# Designing a minibinder against a putative Bacillaceae endonuclease

The target is a putative endonuclease from Bacillaceae, or possibly one domain of it.

Target sequence: MKDAKHYVYMLQCGDGTFYIGYTPDIERRLTMHEKGKGAKYTRGRGPFRLVYKKAFSTKKEAMQAEYMMKKMGRKEKKALVDGNI

Starting binder sequence: QLLRRYSAAENRRIVRSFIRRVRRNPNDLALIQQLFDFLVEQASDELFLRAYRELYAIAREAILAAGGSPEEAKPEEMGDDAEEEYERVLRQ

Predicted structure:
Amino acid sequence: MKDAKHYVYMLQCGDGTFYIGYTPDIERRLTMHEKGKGAKYTRGRGPFRLVYKKAFSTKKEAMQAEYMMKKMGRKEKKALVDGNI
Amino acid sequence: QLLRRYSAAENRRIVRSFIRRVRRNPNDLALIQQLFDFLVEQASDELFLRAYRELYAIAREAILAAGGSPEEAKPEEMGDDAEEEYERVLRQ
Repeated sequence: MKDAKHYVYMLQCGDGTFYIGYTPDIERRLTMHEKGKGAKYTRGRGPFRLVYKKAFSTKKEAMQAEYMMKKMGRKEKKALVDGNI
Repeated sequence: QLLRRYSAAENRRIVRSFIRRVRRNPNDLALIQQLFDFLVEQASDELFLRAYRELYAIAREAILAAGGSPEEAKPEEMGDDAEEEYERVLRQ
């Protein structure tokens, strides 16, 4: 039996800005972003590139990570991308 | 490391105290991290989600109070999946 997963993820938007989100279904959420239905902030900012993803076994940990990552400055966000690539 | 267990009522009181402190210092990341450590380890789903939503409200209010525009505050909004989880757990 496969454990349920909870994701924090970061998109690079078409304008170069970063968007950070939480989702329990990463494939569904990414598809929604490409359709312009992924989040209010990302509407009209496509195309998107997934530049960071991390899985957690609990929603609380993923939501904590999301909140704390949103507090990072652009340089810190870029460092996550470079370390992940 | 927090090792003590608390009752549900004690958890609510502790979280309320944290939230008041964060509201006074909305950019104190160490304080926010301490709150999350507590929430992850001790809180029910309901208490976690209430605090999580409140943290977003505090962050958004701090940007606006500092003279930021609503557009600058948008990244400090809960995403759709988090809002759906909040509604699922706290639906009454």

All structures and binding outcomes here are computed predictions, with no affinity measurements behind them.

## The binder's Tyr56, Asp81 and other contact sites

Step 1. What does Y56F + D81N, in binder helices 3 and 5, do to the starting design, our first baseline?

Result: Predicted affinity falls sharply, so the baseline stays. Phe56 still rests against the target's Tyr67 and Lys70, but lacks the hydroxyl that hydrogen-bonded to Glu66 and Lys70. Neutral Asn81 touches only the target's Tyr22, giving up Asp81's salt bridges to Arg28 and Arg29 and its hydrogen bond to Thr23. Either replacement could be responsible.

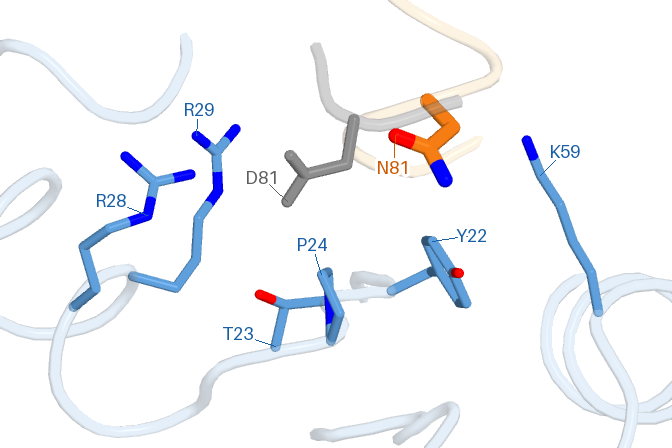
D81N with target Tyr22, Thr23, Arg28 and Arg29; close-ups show the old side chain in gray, the new one in orange and target residues in blue. Throughout, dashed lines are the polar contacts of just the one model drawn; the text follows the consensus of the predictions, so the two can differ.

Step 2. How does the binder fare with I32S + Y56E, in helices 2 and 3?

Result: Predicted binding is much weaker, and the pair is dropped. The baseline's Ile32 and Tyr56 both lie against the target's Tyr67. The variant cannot be placed reliably, but small, polar serine and charged glutamate would probably cover that ring poorly.

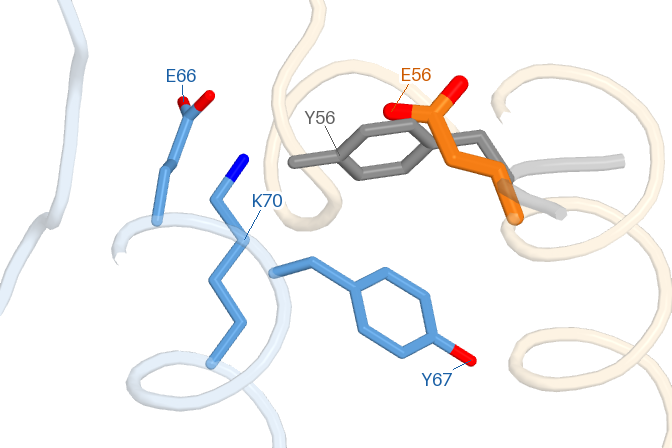
Y56E with target Glu66, Tyr67 and Lys70.

Step 3. What follows from A43E + D81T, in the loop after binder helix 2 and in helix 5?

Result: A large decrease in predicted affinity leaves the baseline in place. The binder shifts. Ala43's backbone hydrogen-bonded to the target's Lys60, which Glu43 only grazes despite its opposite charge. Thr81 makes no lasting contact, so the links to target Arg28 and Arg29 disappear again.

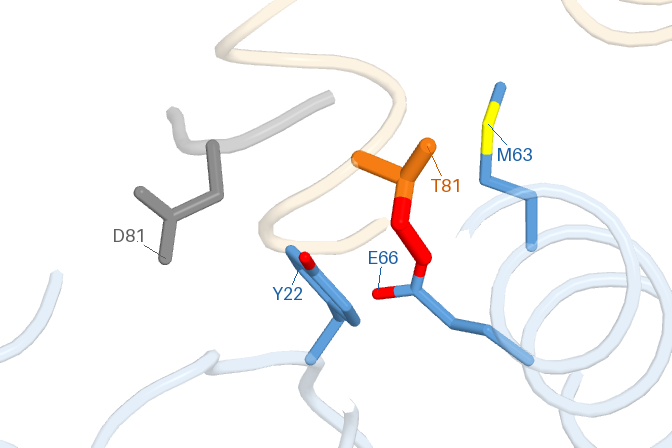
D81T with target Tyr22, Met63 and Glu66, the old binder overlaid on the new pose.

## Binder helix 3 and its neighbours

Step 4. What happens with L39E + L55I, in binder helices 2 and 3?

Result: Predicted affinity decreases greatly, and neither replacement is kept. Leu39 only brushed the target's Lys60, while Leu55 lay against Tyr67 and hydrogen-bonded to it through the backbone. In the shifted pose, neither new residue holds a contact, and binder Asp45 loses its salt bridge to Lys60. The cause cannot be assigned to one replacement.

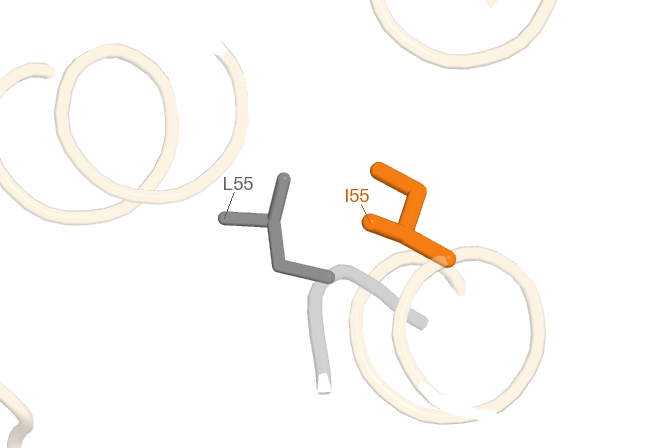
L55I, the old binder overlaid on the new pose, with no target residue near enough to draw.

Step 5. Both replacements in Y52M + Y56D lie in binder helix 3. What is their effect?

Result: The baseline stands, as predicted binding is far weaker. Both tyrosines hydrogen-bonded to the target's Glu66, and neither successor does. The binder moves, with Met52 meeting target Tyr67 instead of Met63 and Asp56 scarcely reaching Tyr67. A short, acidic side chain seems a poor substitute for a ring beside Glu66.

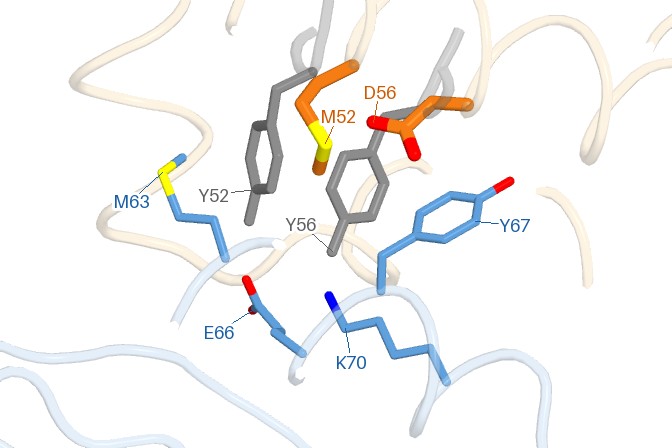
Y52M + Y56D with target Met63, Glu66, Tyr67 and Lys70.

Step 6. How does S44Q + F48Y, just before and within binder helix 3, compare?

Result: Predicted affinity falls steeply, and the variant is set aside. Ser44 was marginal to the interface, whereas Phe48 nestled against the target's Lys60 and Met63. An added hydroxyl may suit that spot poorly, but no trustworthy arrangement emerges to show it.

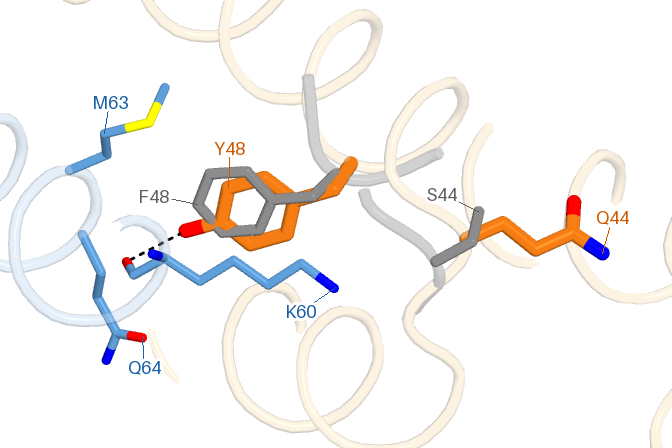
S44Q + F48Y with target Lys60, Met63 and Gln64.

Step 7. What comes of F48W + D80T, in binder helices 3 and 5?

Result: Predicted binding is weaker, so the baseline is unchanged. Trp48 keeps Phe48's contacts and adds a hydrogen bond to the target's Gln64. Thr80 loses Asp80's faint touch on target Arg29, Lys37 and Gly38. The binder also shifts, breaking its Ala43 bond to Lys60 and its Asp45 salt bridge to Lys59. The larger ring may cost more than its new bond returns.

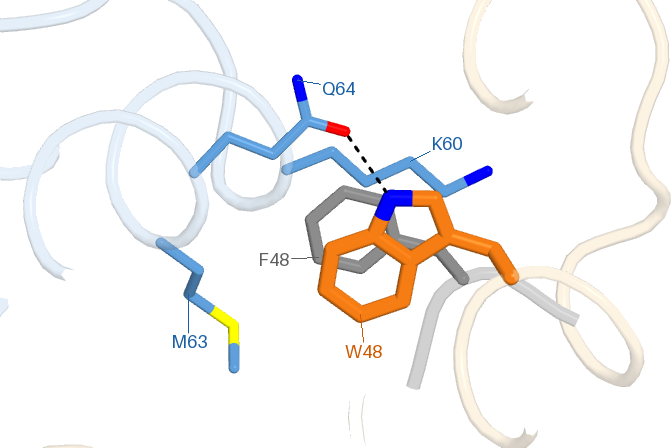
F48W with target Lys60, Met63 and Gln64.

Step 8. Where does L29Y + E85L, in binder helices 2 and 5, leave the design?

Result: There is a large fall in predicted affinity, and the pair is discarded. Leu29 leaned on the target's Lys71, while Glu85 lay against Lys59 and Met63 and formed a salt bridge with Lys59. Leucine cannot supply that charge, and tyrosine may crowd position 29, though the variant's placement is too uncertain to tell.

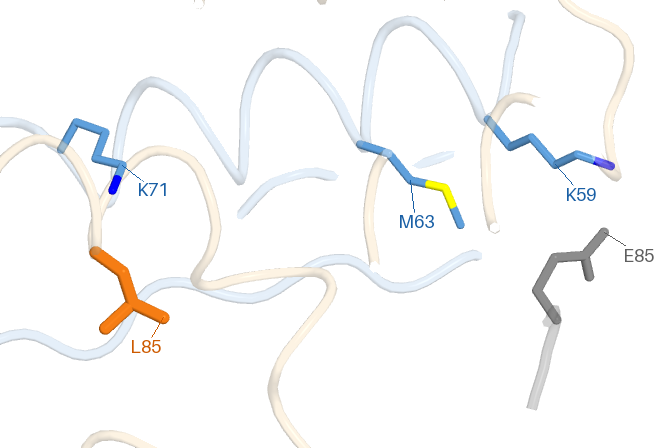
E85L with target Lys59, Met63 and Lys71, the variant overlaid on the earlier design's pose.

Step 9. What does L39D + F48W do at binder helices 2 and 3?

Result: Predicted affinity decreases sharply, and the baseline holds. No dependable complex is modelled. Both positions sat near the target's Lys60, and Trp48 fares worse here than in step 7. Leu39 hardly touched the target, so it may matter more for the binder's own fold, which aspartate, a poor helix former, could disturb.

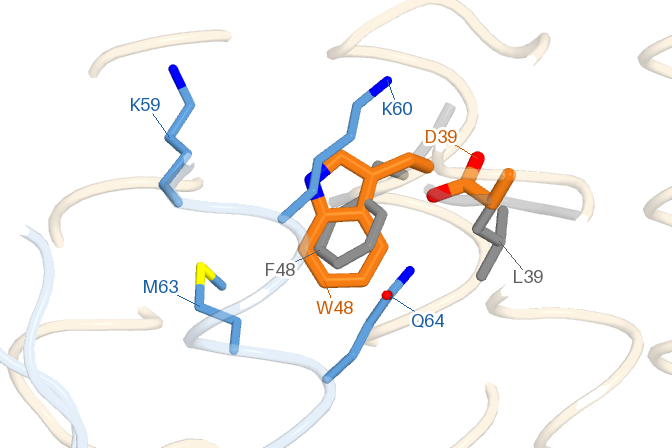
L39D + F48W with target Lys59, Lys60, Met63 and Gln64.

Step 10. How does binder helix 3 respond to F48D + Y52F?

Result: Much weaker predicted binding rules this pair out. The variant's position is unresolved. Aspartate would put a charge where Phe48 covered the target's nonpolar Met63, and Phe52 lacks the hydroxyl that bonded to Glu66. Either could explain the loss.

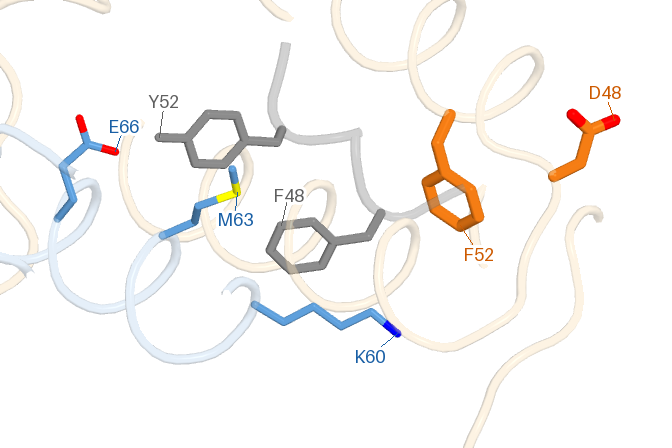
F48D + Y52F with target Lys60, Met63 and Glu66, the variant overlaid on the earlier design's pose.

Step 11. What is the effect of Y52R + D81N, in binder helices 3 and 5?

Result: Predicted affinity falls a long way, and the baseline remains. Arg52 keeps the contact with target Met63 and turns the hydrogen bond to Glu66 into a salt bridge. However, the binder shifts, Asn81 finds no stable partner, and Asp45 loses its salt bridge to target Lys59. Every variant without Asp81 has fared badly, which suggests that its charge matters, although none changes it alone.

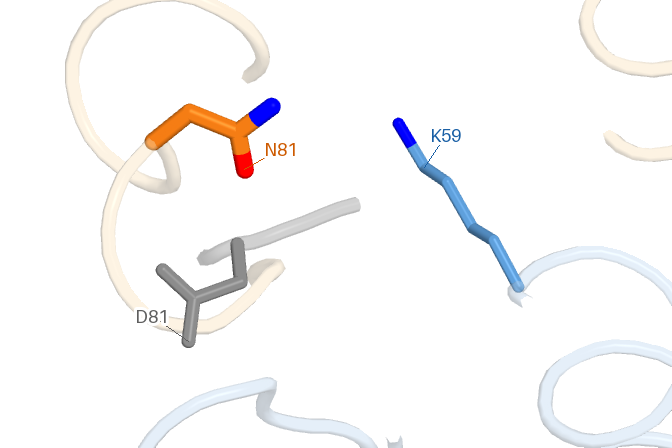
D81N with target Lys59, the old binder overlaid on the new pose.

Step 12. What about I32V + F48H, in binder helices 2 and 3?

Result: Predicted binding is far weaker, so neither replacement carries forward. The variant has no credible placement. Valine offers less surface than Ile32 did to the target's Tyr67, and histidine is smaller and more polar than the Phe48 that met Lys60 and Met63. Both may thin the nonpolar contact.

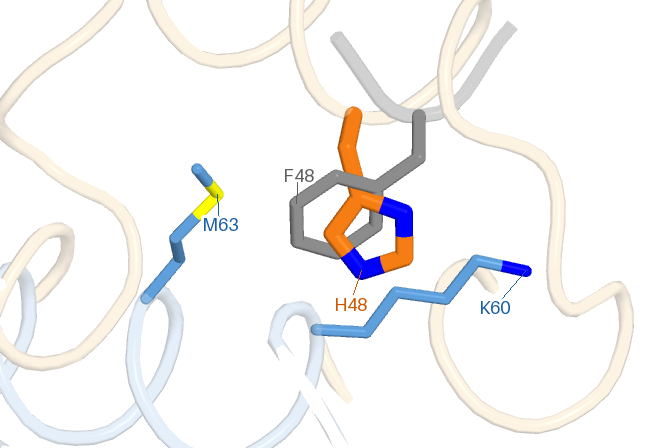
F48H with target Lys60 and Met63, the variant overlaid on the earlier design's pose.

## The binder's C-terminal half

Step 13. What happens with K74Q + E76Q, in binder helix 4 and the loop after it?

Result: Predicted affinity rises, and this variant becomes the baseline. Lys74 only skimmed the target's Tyr41, whereas Gln74 settles against Tyr41 and Lys40, perhaps because it no longer repels that lysine. Gln76 trades Glu76's salt bridge with target Lys71 for a hydrogen bond to the backbone of Lys70. The gain belongs to the pair.

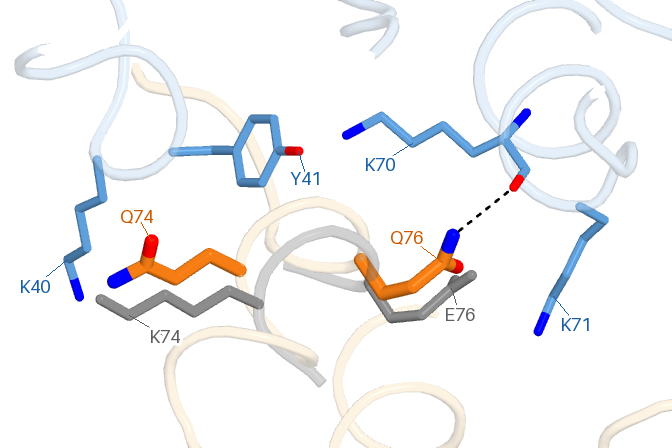
K74Q + E76Q with target Lys40, Tyr41, Lys70 and Lys71.

Step 14. How does L55I + R88E, in binder helices 3 and 5, compare with this baseline?

Result: Predicted affinity decreases, and the step 13 design is retained. Unlike in step 4, Ile55 preserves Leu55's contacts with the target's Tyr67. Glu88 removes the like-charge encounter between Arg88 and target Lys59 but gains no steady partner, and binder Glu85 no longer lies snugly against Lys59. These small changes do not clearly explain the decline.

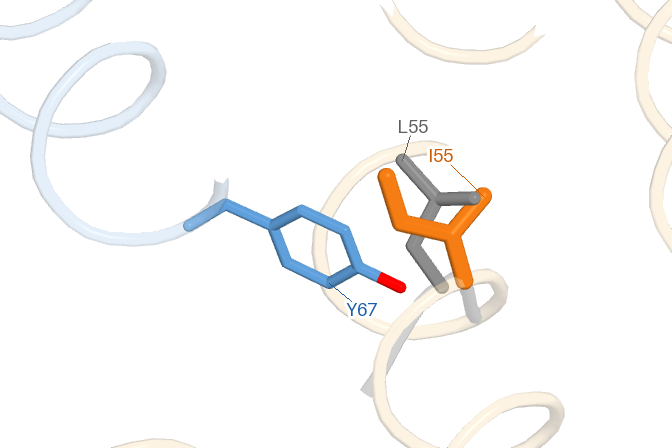
L55I with target Tyr67.

Step 15. What does E71D + A82S, in binder helices 4 and 5, bring?

Result: Weaker predicted binding leaves the baseline as it is. The shorter Asp71 loses Glu71's light touch on the target's Tyr41. Ala82 was at the fringe of target Tyr22 and Met63, and Ser82 now hydrogen-bonds to Glu66. Meanwhile, binder Tyr56 loses its bond to Glu66, and Pro75 its backbone bond to target Lys70. The serine may be competing for an occupied partner.

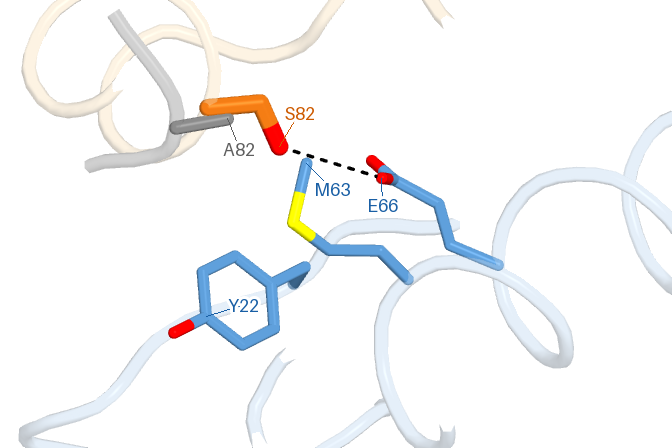
A82S with target Tyr22, Met63 and Glu66.

Step 16. What follows from P75Q + D80P, in binder helices 4 and 5?

Result: Predicted affinity increases, making this the new baseline. Gln75 keeps Pro75's contact with the target's Tyr41 and its backbone bond to Lys70. Its amide adds hydrogen bonds to Tyr41 and the backbone of Phe18. Pro80 rests against target Arg29 and Ala39, where Asp80 only brushed Arg29, and proline often suits the start of a helix. Either replacement or both may contribute.

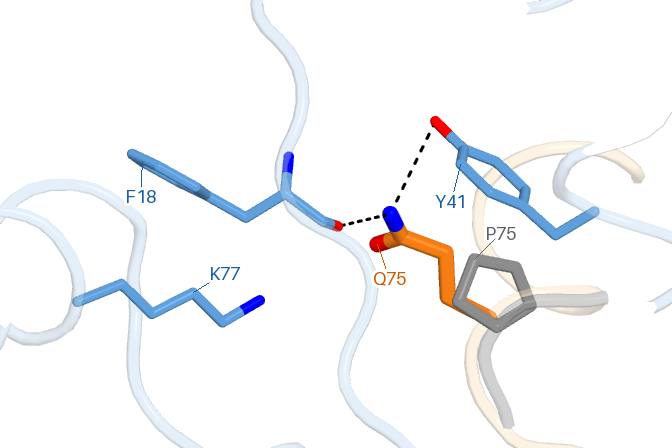
P75Q with target Phe18, Tyr41 and Lys77.

## The whole interface

The best design overall carries K74Q + P75Q + E76Q + D80P. Its predicted binding is much stronger than the starting design's, and its interface is modelled with confidence.

Final binder sequence: QLLRRYSAAENRRIVRSFIRRVRRNPNDLALIQQLFDFLVEQASDELFLRAYRELYAIAREAILAAGGSPEEAQQQEMGPDAEEEYERVLRQ

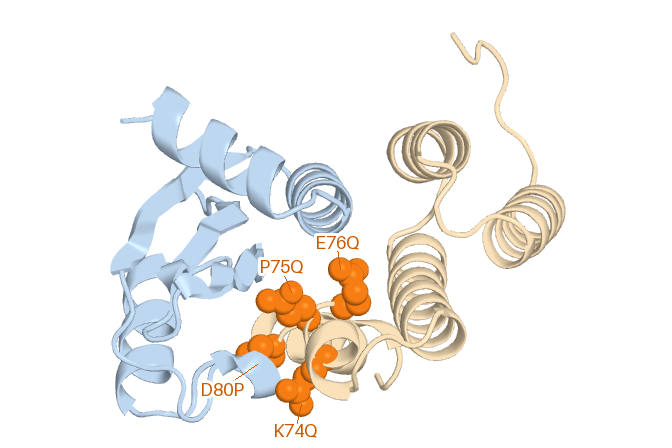
The final complex, with the target in pale blue, the binder in pale orange and side chains that differ from the start as orange spheres.

Because replacements came in pairs, preferences at single positions are inferences. The predictions favor a nonpolar centre, with binder Leu29, Ile32, Phe36, Phe48, Leu49 and Leu55 covering the target helix that carries Met63, Tyr67 and Met68. Beside them, binder Tyr52 and Tyr56 each supply a ring for contact and a hydroxyl for target Glu66.

Around that centre, they favor acidic binder residues facing the target's basic ones: Asp81 at Arg28 and Arg29, Asp45 at Lys59 and Lys60, and Glu85 at Lys59. Near target Lys40, Tyr41 and the backbones of Phe18 and Lys70, they favor neutral glutamines at binder positions 74 to 76, with proline at 80 against Arg29 and Ala39.

The predictions argue against shrinking or charging the binder's nonpolar centre, replacing Phe48 even with another aromatic residue, removing the hydroxyls at 52 and 56, neutralizing Asp81 or Glu85, and placing an acid at 39. They also caution against adding a hydrogen bond or salt bridge at the expense of established contacts.